Side-chain swaps in a minibinder against YjaB

The target is YjaB, a putative N-acetyltransferase from Actinomycetes. Its binding site combines a largely hydrophobic helical patch with strands and loops rich in acidic residues.

Target sequence: MTSSPRHDADLAGRPETPRVRRATAADGEAVTAVFLASRAAALPYLPRLHSDEQTRAWIEAVVLPGSTVWVAELGDPAEVVGFAALDGTVLDHLYLRPDVRRRGIGTALLETVREASPGRLSLHVFQRNTGARAFYERHGFLAGEFDDGSRNEENEPDVTYHWTAG

Starting binder, 66 residues: MKEEIIKKLEKLIKEHPDQSFFLYYLLRRFASKESFFRKRFEVILEFFKEVNPDIYEALEEIRDLI

Predicted starting complex, target first:
């Protein structure tokens, strides 16, 4: 641990590393809030196709029971600020609250997912989501198939990324 | 065969616009050649068993094609 010669306020800090844990069914509201806030901030150009209630139903009925989900927590009391959802080799979701971006939380979630994976991952990113694309490319993912978006409900072009351990 | 599944899902989406969230998810995943998502497919299938038996039966037919 590196110490600072400054006093008082400089020494009061807590570790800024998030706590990453497995999600439970009780996390449905918090995970839904992160999903909605993240998409609104990062993907403002997408049509609003579903109510918040429909989105929560999807999170609670499909995402939480149908995949391995981790949440990232910050603060005291602990607050869910991000989550990742892995189904086999497919990373279906990795979302952060907008106010906690660029603090290493996305990396912590991704590393947890990689450790749990069978040594390979794939995921879909909208082509216009340049921030997410840069993040995954920086973490060793390679762009594969580009899709014109005709088969997603947003009708928004996406791209599939792949990562392999080793 | 994947084309048959995709056509069935597109038909279901037209017939059940209130369930497009679930059905478009499946459409995208079946259109992907690299994805396997059996756990989520089974969760969605079980969801519809109680919610919409017509969708459930159609998804069972799709499961038989996998």
């Amino acid at each position: 641990m590196t110490s600072s010669p400054r006093h008082d306020a400089d020494l009061a800090g807590r570790p800024e590393t998030p706590r990453v844990r497995r999600a439970t069914a009780a996390d449905g509201e918090a995970v839904t809030a992160v999903f909605l806030a993240s998409r609104a901030a990062a993907l403002p150009y997408l049509p609003r196709l579903h109510s918040d209630e429909q989105t929560r139903a999807w999170i609670e009925a499909v995402v939480l029971p149908g995949s391995t989900v981790w949440v990232a927590e910050l603060g005291d009391p602990a607050e869910v600020v991000g989550f990742a959802a892995l189904d086999g080799t497919v990373l279906d979701h990795l979302y952060l609250r907008p106010d906690v971006r660029r603090r290493g939380i996305g990396t912590a979630l991704l590393e947890t997912v990689r450790e749990a994976s069978p040594g390979r991952l794939s995921l879909h990113v909208f082509q216009r989501n340049t921030g997410a694309r840069a993040f995954y490319e920086r973490h060793g993912f390679l762009a594969g198939e580009f899709d014109d978006g005709s088969r997603n409900e947003e009708n928004e072009p996406d791209v599939t990324y792949h990562w392999t351990a080793g | 065969m994947k084309e048959e599944i995709i056509k069935k899902l597109e038909k279901l989406i037209k017939e059940h616009p209130d369930q497009s969230f679930f059905l478009y998810y499946l459409l995208r995943r079946f259109a992907s050649k690299e994805s396997f998502f059996r756990k989520r497919f089974e969760v969605i299938l079980e969801f519809f068993k109680e919610v919409n038996p017509d969708i459930y039966e159609a998804l069972e037919e799709i499961r038989d094609l996998i």

All structures and outcomes here are computed, and none has been tested experimentally.

The binder's second and third helices cover target W58 and V62, while its arginines reach target D92 and D158. Each variant modifies the incumbent, the best design so far. Swapped residues belong to the binder, and their contact partners to the target.

The first variant, R29->V, replaces a second-helix arginine that rests on V90 and forms a salt bridge with D92. It is predicted to bind worse and is dropped. No reliable pose emerges, perhaps because a short, neutral valine cannot pair with the acid.

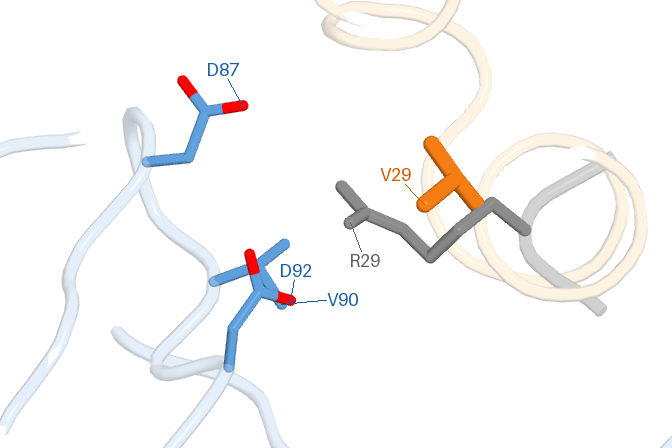
R29->V, with the old side chain gray, the new one orange, and target D87, V90 and D92 blue. Here and below, any dashes link polar atoms that lie close in one sampled model; the description keeps to bonds found in a majority of the models.

Next, I6->F changes a first-helix residue lying against R151, and F37->T a loop residue grazing D87. Predicted binding is about the same, so the incumbent stays. F6 still meets R151 and T37 hydrogen-bonds to D87, but lost packing by binder R40 and I44 may offset that bond.

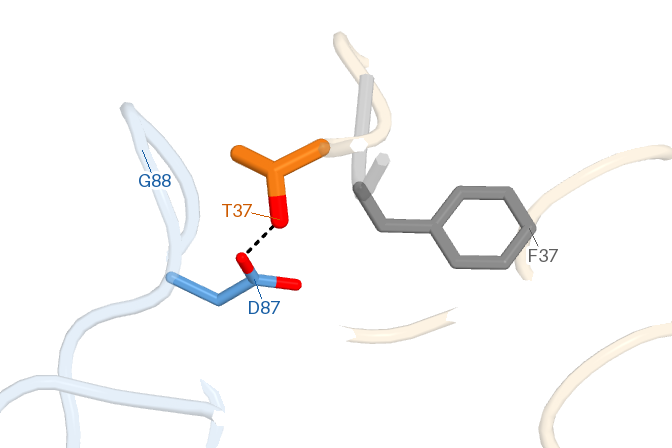
F37->T beside target D87 and G88.

F21->Y alters a second-helix ring touching H50, T55 and W58, while R40->K alters a third-helix arginine that contacts V63, G66 and D87 and bonds to S67 and D92. The pair is predicted to bind far better and becomes the incumbent. Y21 keeps W58 and adds packing and a backbone hydrogen bond with E153. K40 retains the S67 and D92 bonds while lying against V62 and G66. The helices may seat more comfortably, though neither swap can be credited alone.

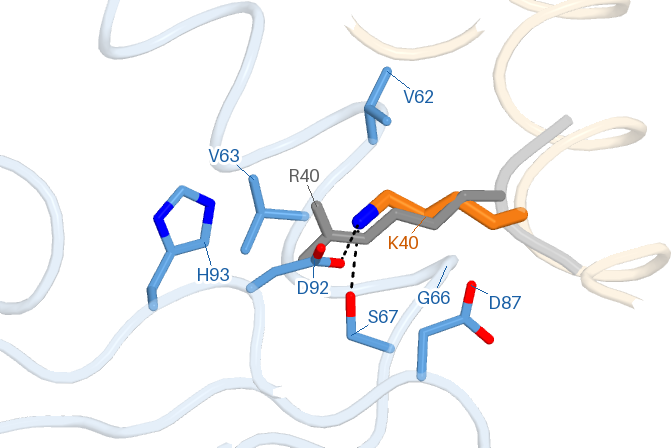
R40->K among target V62, G66, S67, D87 and D92.

In the second helix, F22->Q replaces a ring covering W58 and V62, and Y25->W a tyrosine hydrogen-bonded to D92. Predicted binding is far worse, and both are discarded. The binder has no dependable placement. Polar glutamine may suit the hydrophobic patch poorly, or tryptophan may crowd D92.

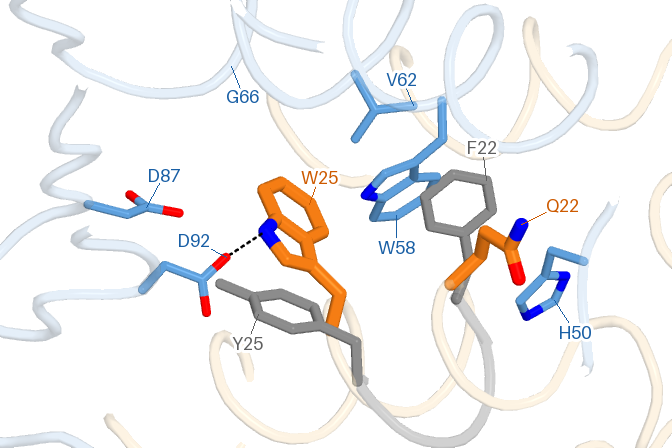
F22->Q and Y25->W with target W58, V62, D87 and D92.

V43->K lengthens a third-helix residue nestled against V62, P65 and G66. The variant is predicted to bind worse, so valine stays. Lysine holds only P65, suggesting that a long, charged chain fits this surface less well than a compact one.

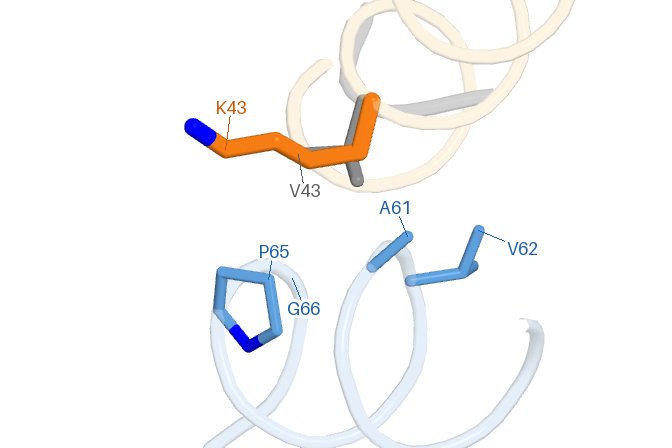
V43->K near target A61, V62, P65 and G66.

F22->A trims the ring on W58 and V62, and I44->V shortens a third-helix contact with V62. Together they are predicted to bind far worse and are rejected. The pose is again uncertain. Both variants lacking F22 fare badly, which hints that its hydrophobic bulk matters, although each carries another swap.

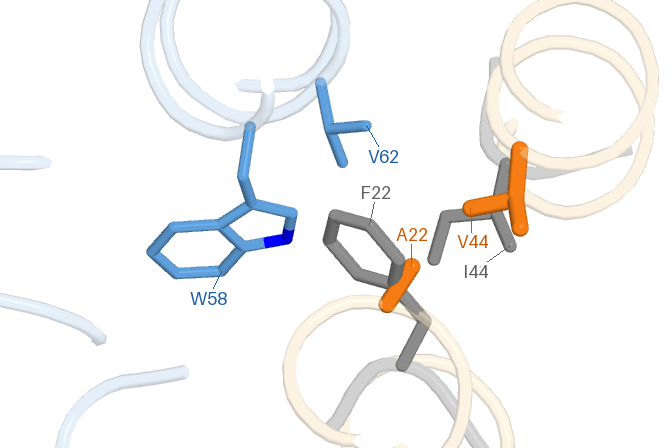
F22->A and I44->V with target W58 and V62.

In the binder's loop, E34->L replaces a glutamate that hydrogen-bonds to T89 and touches V90, while F37->T again replaces the ring grazing D87. This variant is predicted to bind better and takes over as incumbent. L34 lies against V90 and S122, T37 engages D87 through backbone and side-chain hydrogen bonds, and binder R29 regains a salt bridge with D92. Removing a negative charge near acidic strands plausibly helps. The earlier threonine variant made no headway, but its background and companion swap differed, so the credit remains shared.

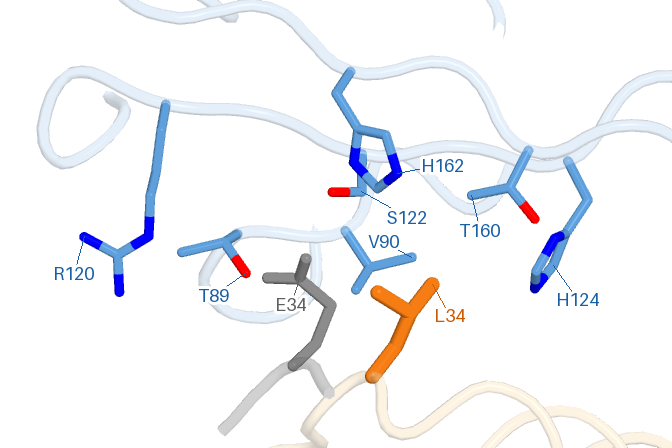
E34->L near target T89, V90, S122 and H124.

Y25->R changes the tyrosine bonded to D92, and F36->N a loop residue that only brushes D87. The prediction is for worse binding, and neither is kept. R25 forms a salt bridge with D92 and bonds to its backbone, while N36 has no lasting partner. Hydrogen bonds lost from binder S20 to E153 and binder K39 to P65 may outweigh the new charge pair.

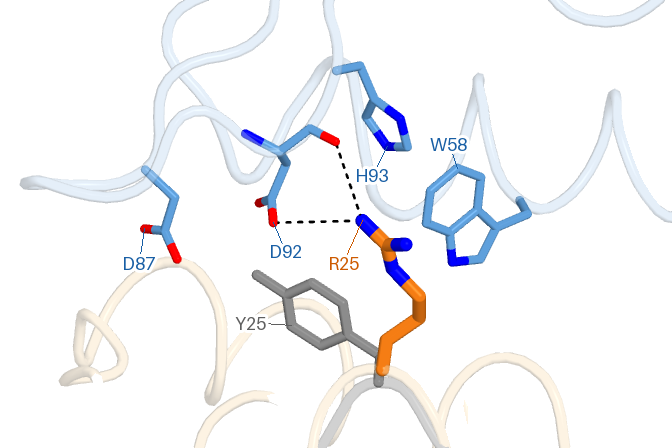
Y25->R with target W58, D87, D92 and H93.

R28->Y replaces a second-helix arginine that lies along H124 and D147 and forms a salt bridge with D158. It is predicted to bind worse and is set aside. Tyrosine touches H124, R151 and N152 and hydrogen-bonds to D158, apparently too little to replace the charge.

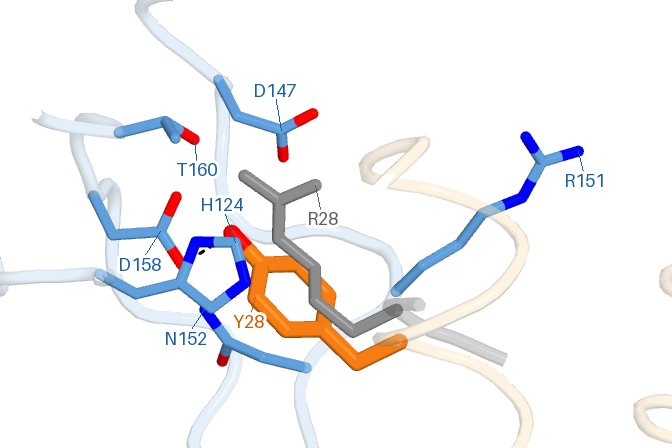
R28->Y among target H124, D147, R151, N152 and D158.

R28->T puts a small polar residue in place of the same arginine. Predicted binding is again worse than the incumbent's. Threonine keeps H124 and bonds to the backbone of R151, but seems too short to reach D147 or D158.

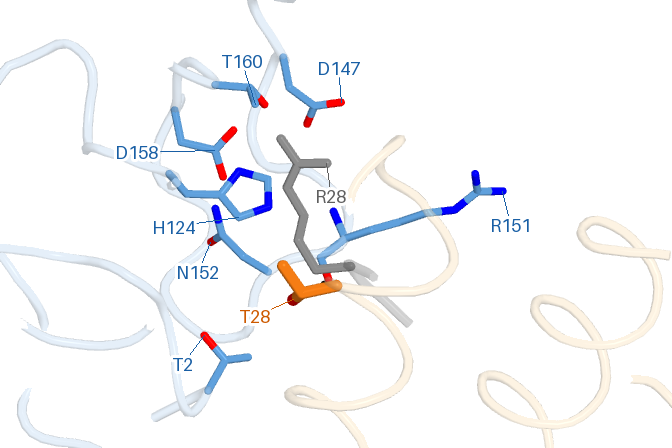
R28->T with target H124, D147, R151 and D158.

R28->Q offers a longer neutral side chain there. This too is predicted to bind worse, and arginine remains. Glutamine touches H124 and hydrogen-bonds to D158. All three replacements lose the salt bridge and the D147 contact, suggesting that the position needs both reach and positive charge.

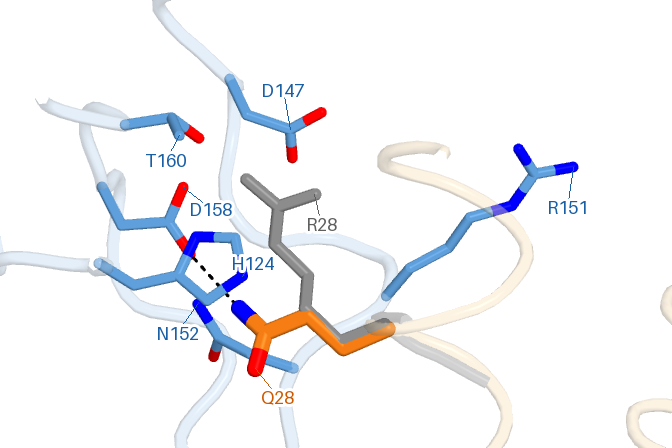
R28->Q near target H124, D147 and D158.

K40->Y replaces the lysine bonded to S67 and D92, and I44->Y a residue now only skimming V62. The incumbent holds, as this pair is predicted to bind worse. Y40 touches only D87, Y44 meets V62, and binder Y25 loses D92. Disruption of the polar network around D92 is a likely cost.

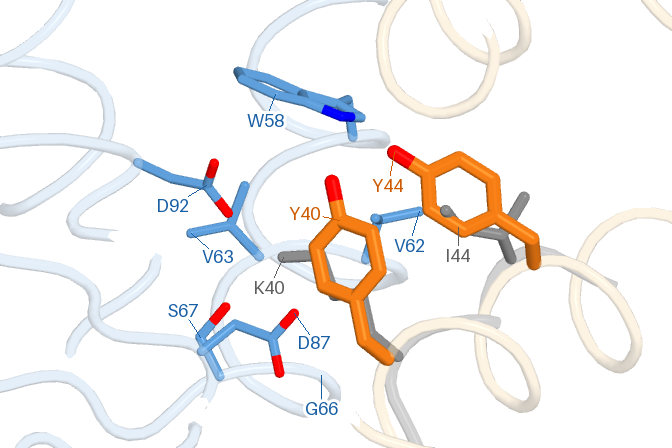
K40->Y and I44->Y with target V62, S67, D87 and D92.

V43->T exchanges a methyl for a hydroxyl on the valine touching V62, P65 and G66. Predicted to bind better, it becomes the incumbent. Threonine keeps V62 and G66, which lysine lost. Its compact, more polar shape may suit a partly exposed position, but no new contact explains the gain.

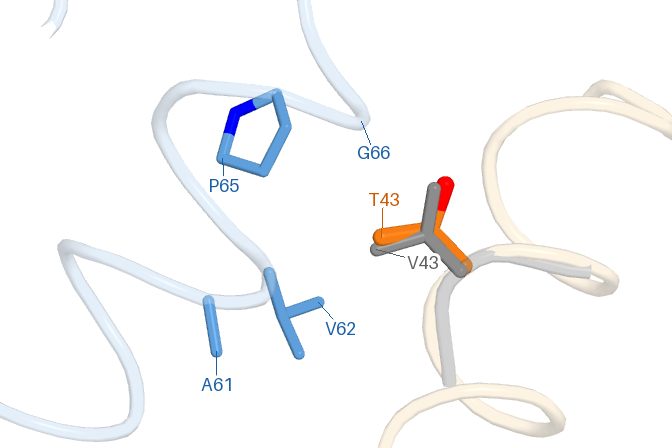
V43->T beside target A61, V62, P65 and G66.

Y21->D removes the ring against H50, W58 and E153, while K40->M removes the amine bonded to S67 and D92. The variant is predicted to bind far worse and is discarded. D21 now meets R151 and N152, close to the like charge of D158, and M40 merely grazes A61 and V62. The binder appears to shift, plausibly because both anchors are gone.

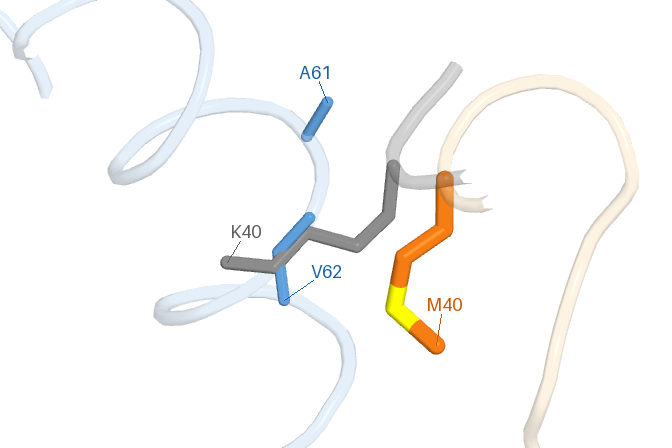
K40->M near target A61 and V62, with the old binder overlaid on the new pose.

E46->N changes a third-helix residue with no persistent target partner. Binding is predicted to be worse, so glutamate stays. Asparagine has no partner either. Binder F47 loses contact with W58, but the contacts do not show why.

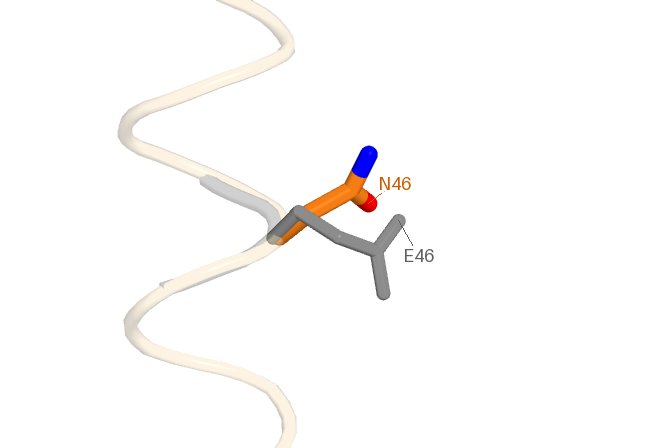
E46->N, with no target residue close enough to draw.

F36->Y alters the loop ring brushing D87, and K39->F a third-helix lysine that touches G66 and bonds to the backbone of P65. Far worse binding is predicted, and both are dropped. Y36 makes no stable contact, while F39 rests on P65 and G66 without the hydrogen bond. Binder T37 also loses its backbone bond to D87, so weakened polar anchoring may be responsible.

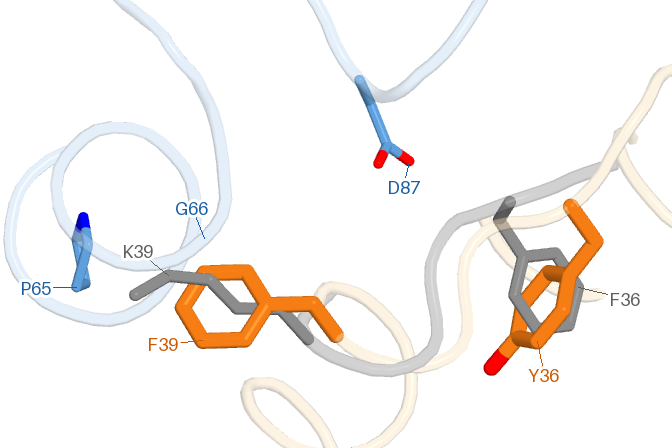
F36->Y and K39->F with target P65, G66 and D87.

S35->P changes a loop serine in glancing contact with D87, T89 and V90. Predicted binding is essentially unchanged, and the incumbent stays. Proline touches the same residues just as lightly, suggesting that the loop tolerates its rigidity.

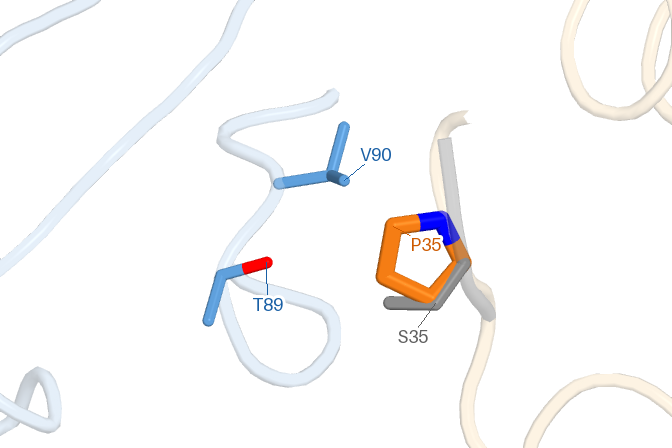
S35->P beside target T89 and V90.

Y21->F takes the hydroxyl from the ring against H50, W58 and E153, and I44->M replaces the isoleucine skimming V62. The pair is predicted to bind worse and is not kept. F21 retains H50 and W58 but trades packing on E153 for a backbone hydrogen bond, while M44 reaches W58. Tyrosine may suit this partly polar spot better, though methionine could equally be the cause.

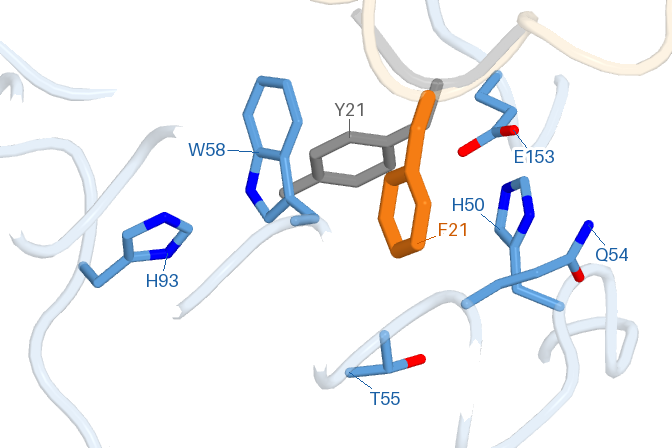
Y21->F among target H50, W58, H93 and E153.

The best design overall carries F21->Y, E34->L, F37->T, R40->K and V43->T. It is predicted to bind far better than the start, with a confidently modelled interface.

Final binder: MKEEIIKKLEKLIKEHPDQSYFLYYLLRRFASKLSFTRKKFETILEFFKEVNPDIYEALEEIRDLI

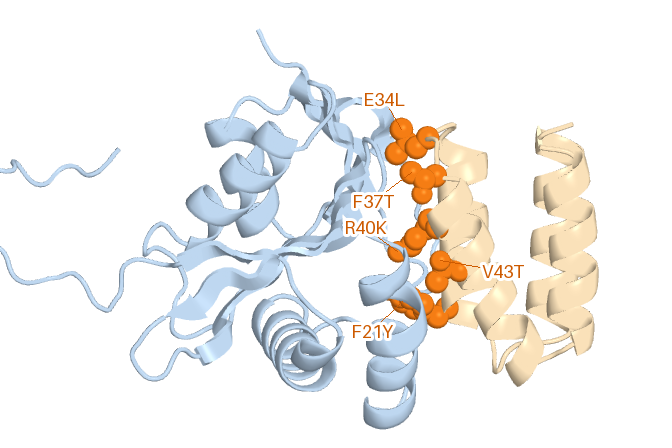
The final complex, with the target pale blue, the binder pale orange and the changed side chains as orange spheres.

The predictions favor aromatic cover for target W58 and V62, supplied by binder Y21, F22 and F47, with a compact threonine at binder position 43. Toward the acidic strands they favor positive charges and hydrogen bond donors: binder R28 for target D158, and binder Y25, R29, T37 and K40 around target D87 and D92. Binder L34 fits against target V90 and S122, and binder K39 holds the backbone of target P65. Single swaps support the choices at 28, 29 and 43, while the others rest on paired swaps or modelled contacts.

The predictions argue against neutralizing those arginines and lysines, replacing the rings at 21 and 22 with small or polar non-aromatic residues, or placing lysine at 43. They also favor keeping binder E46, despite its lack of a steady target contact.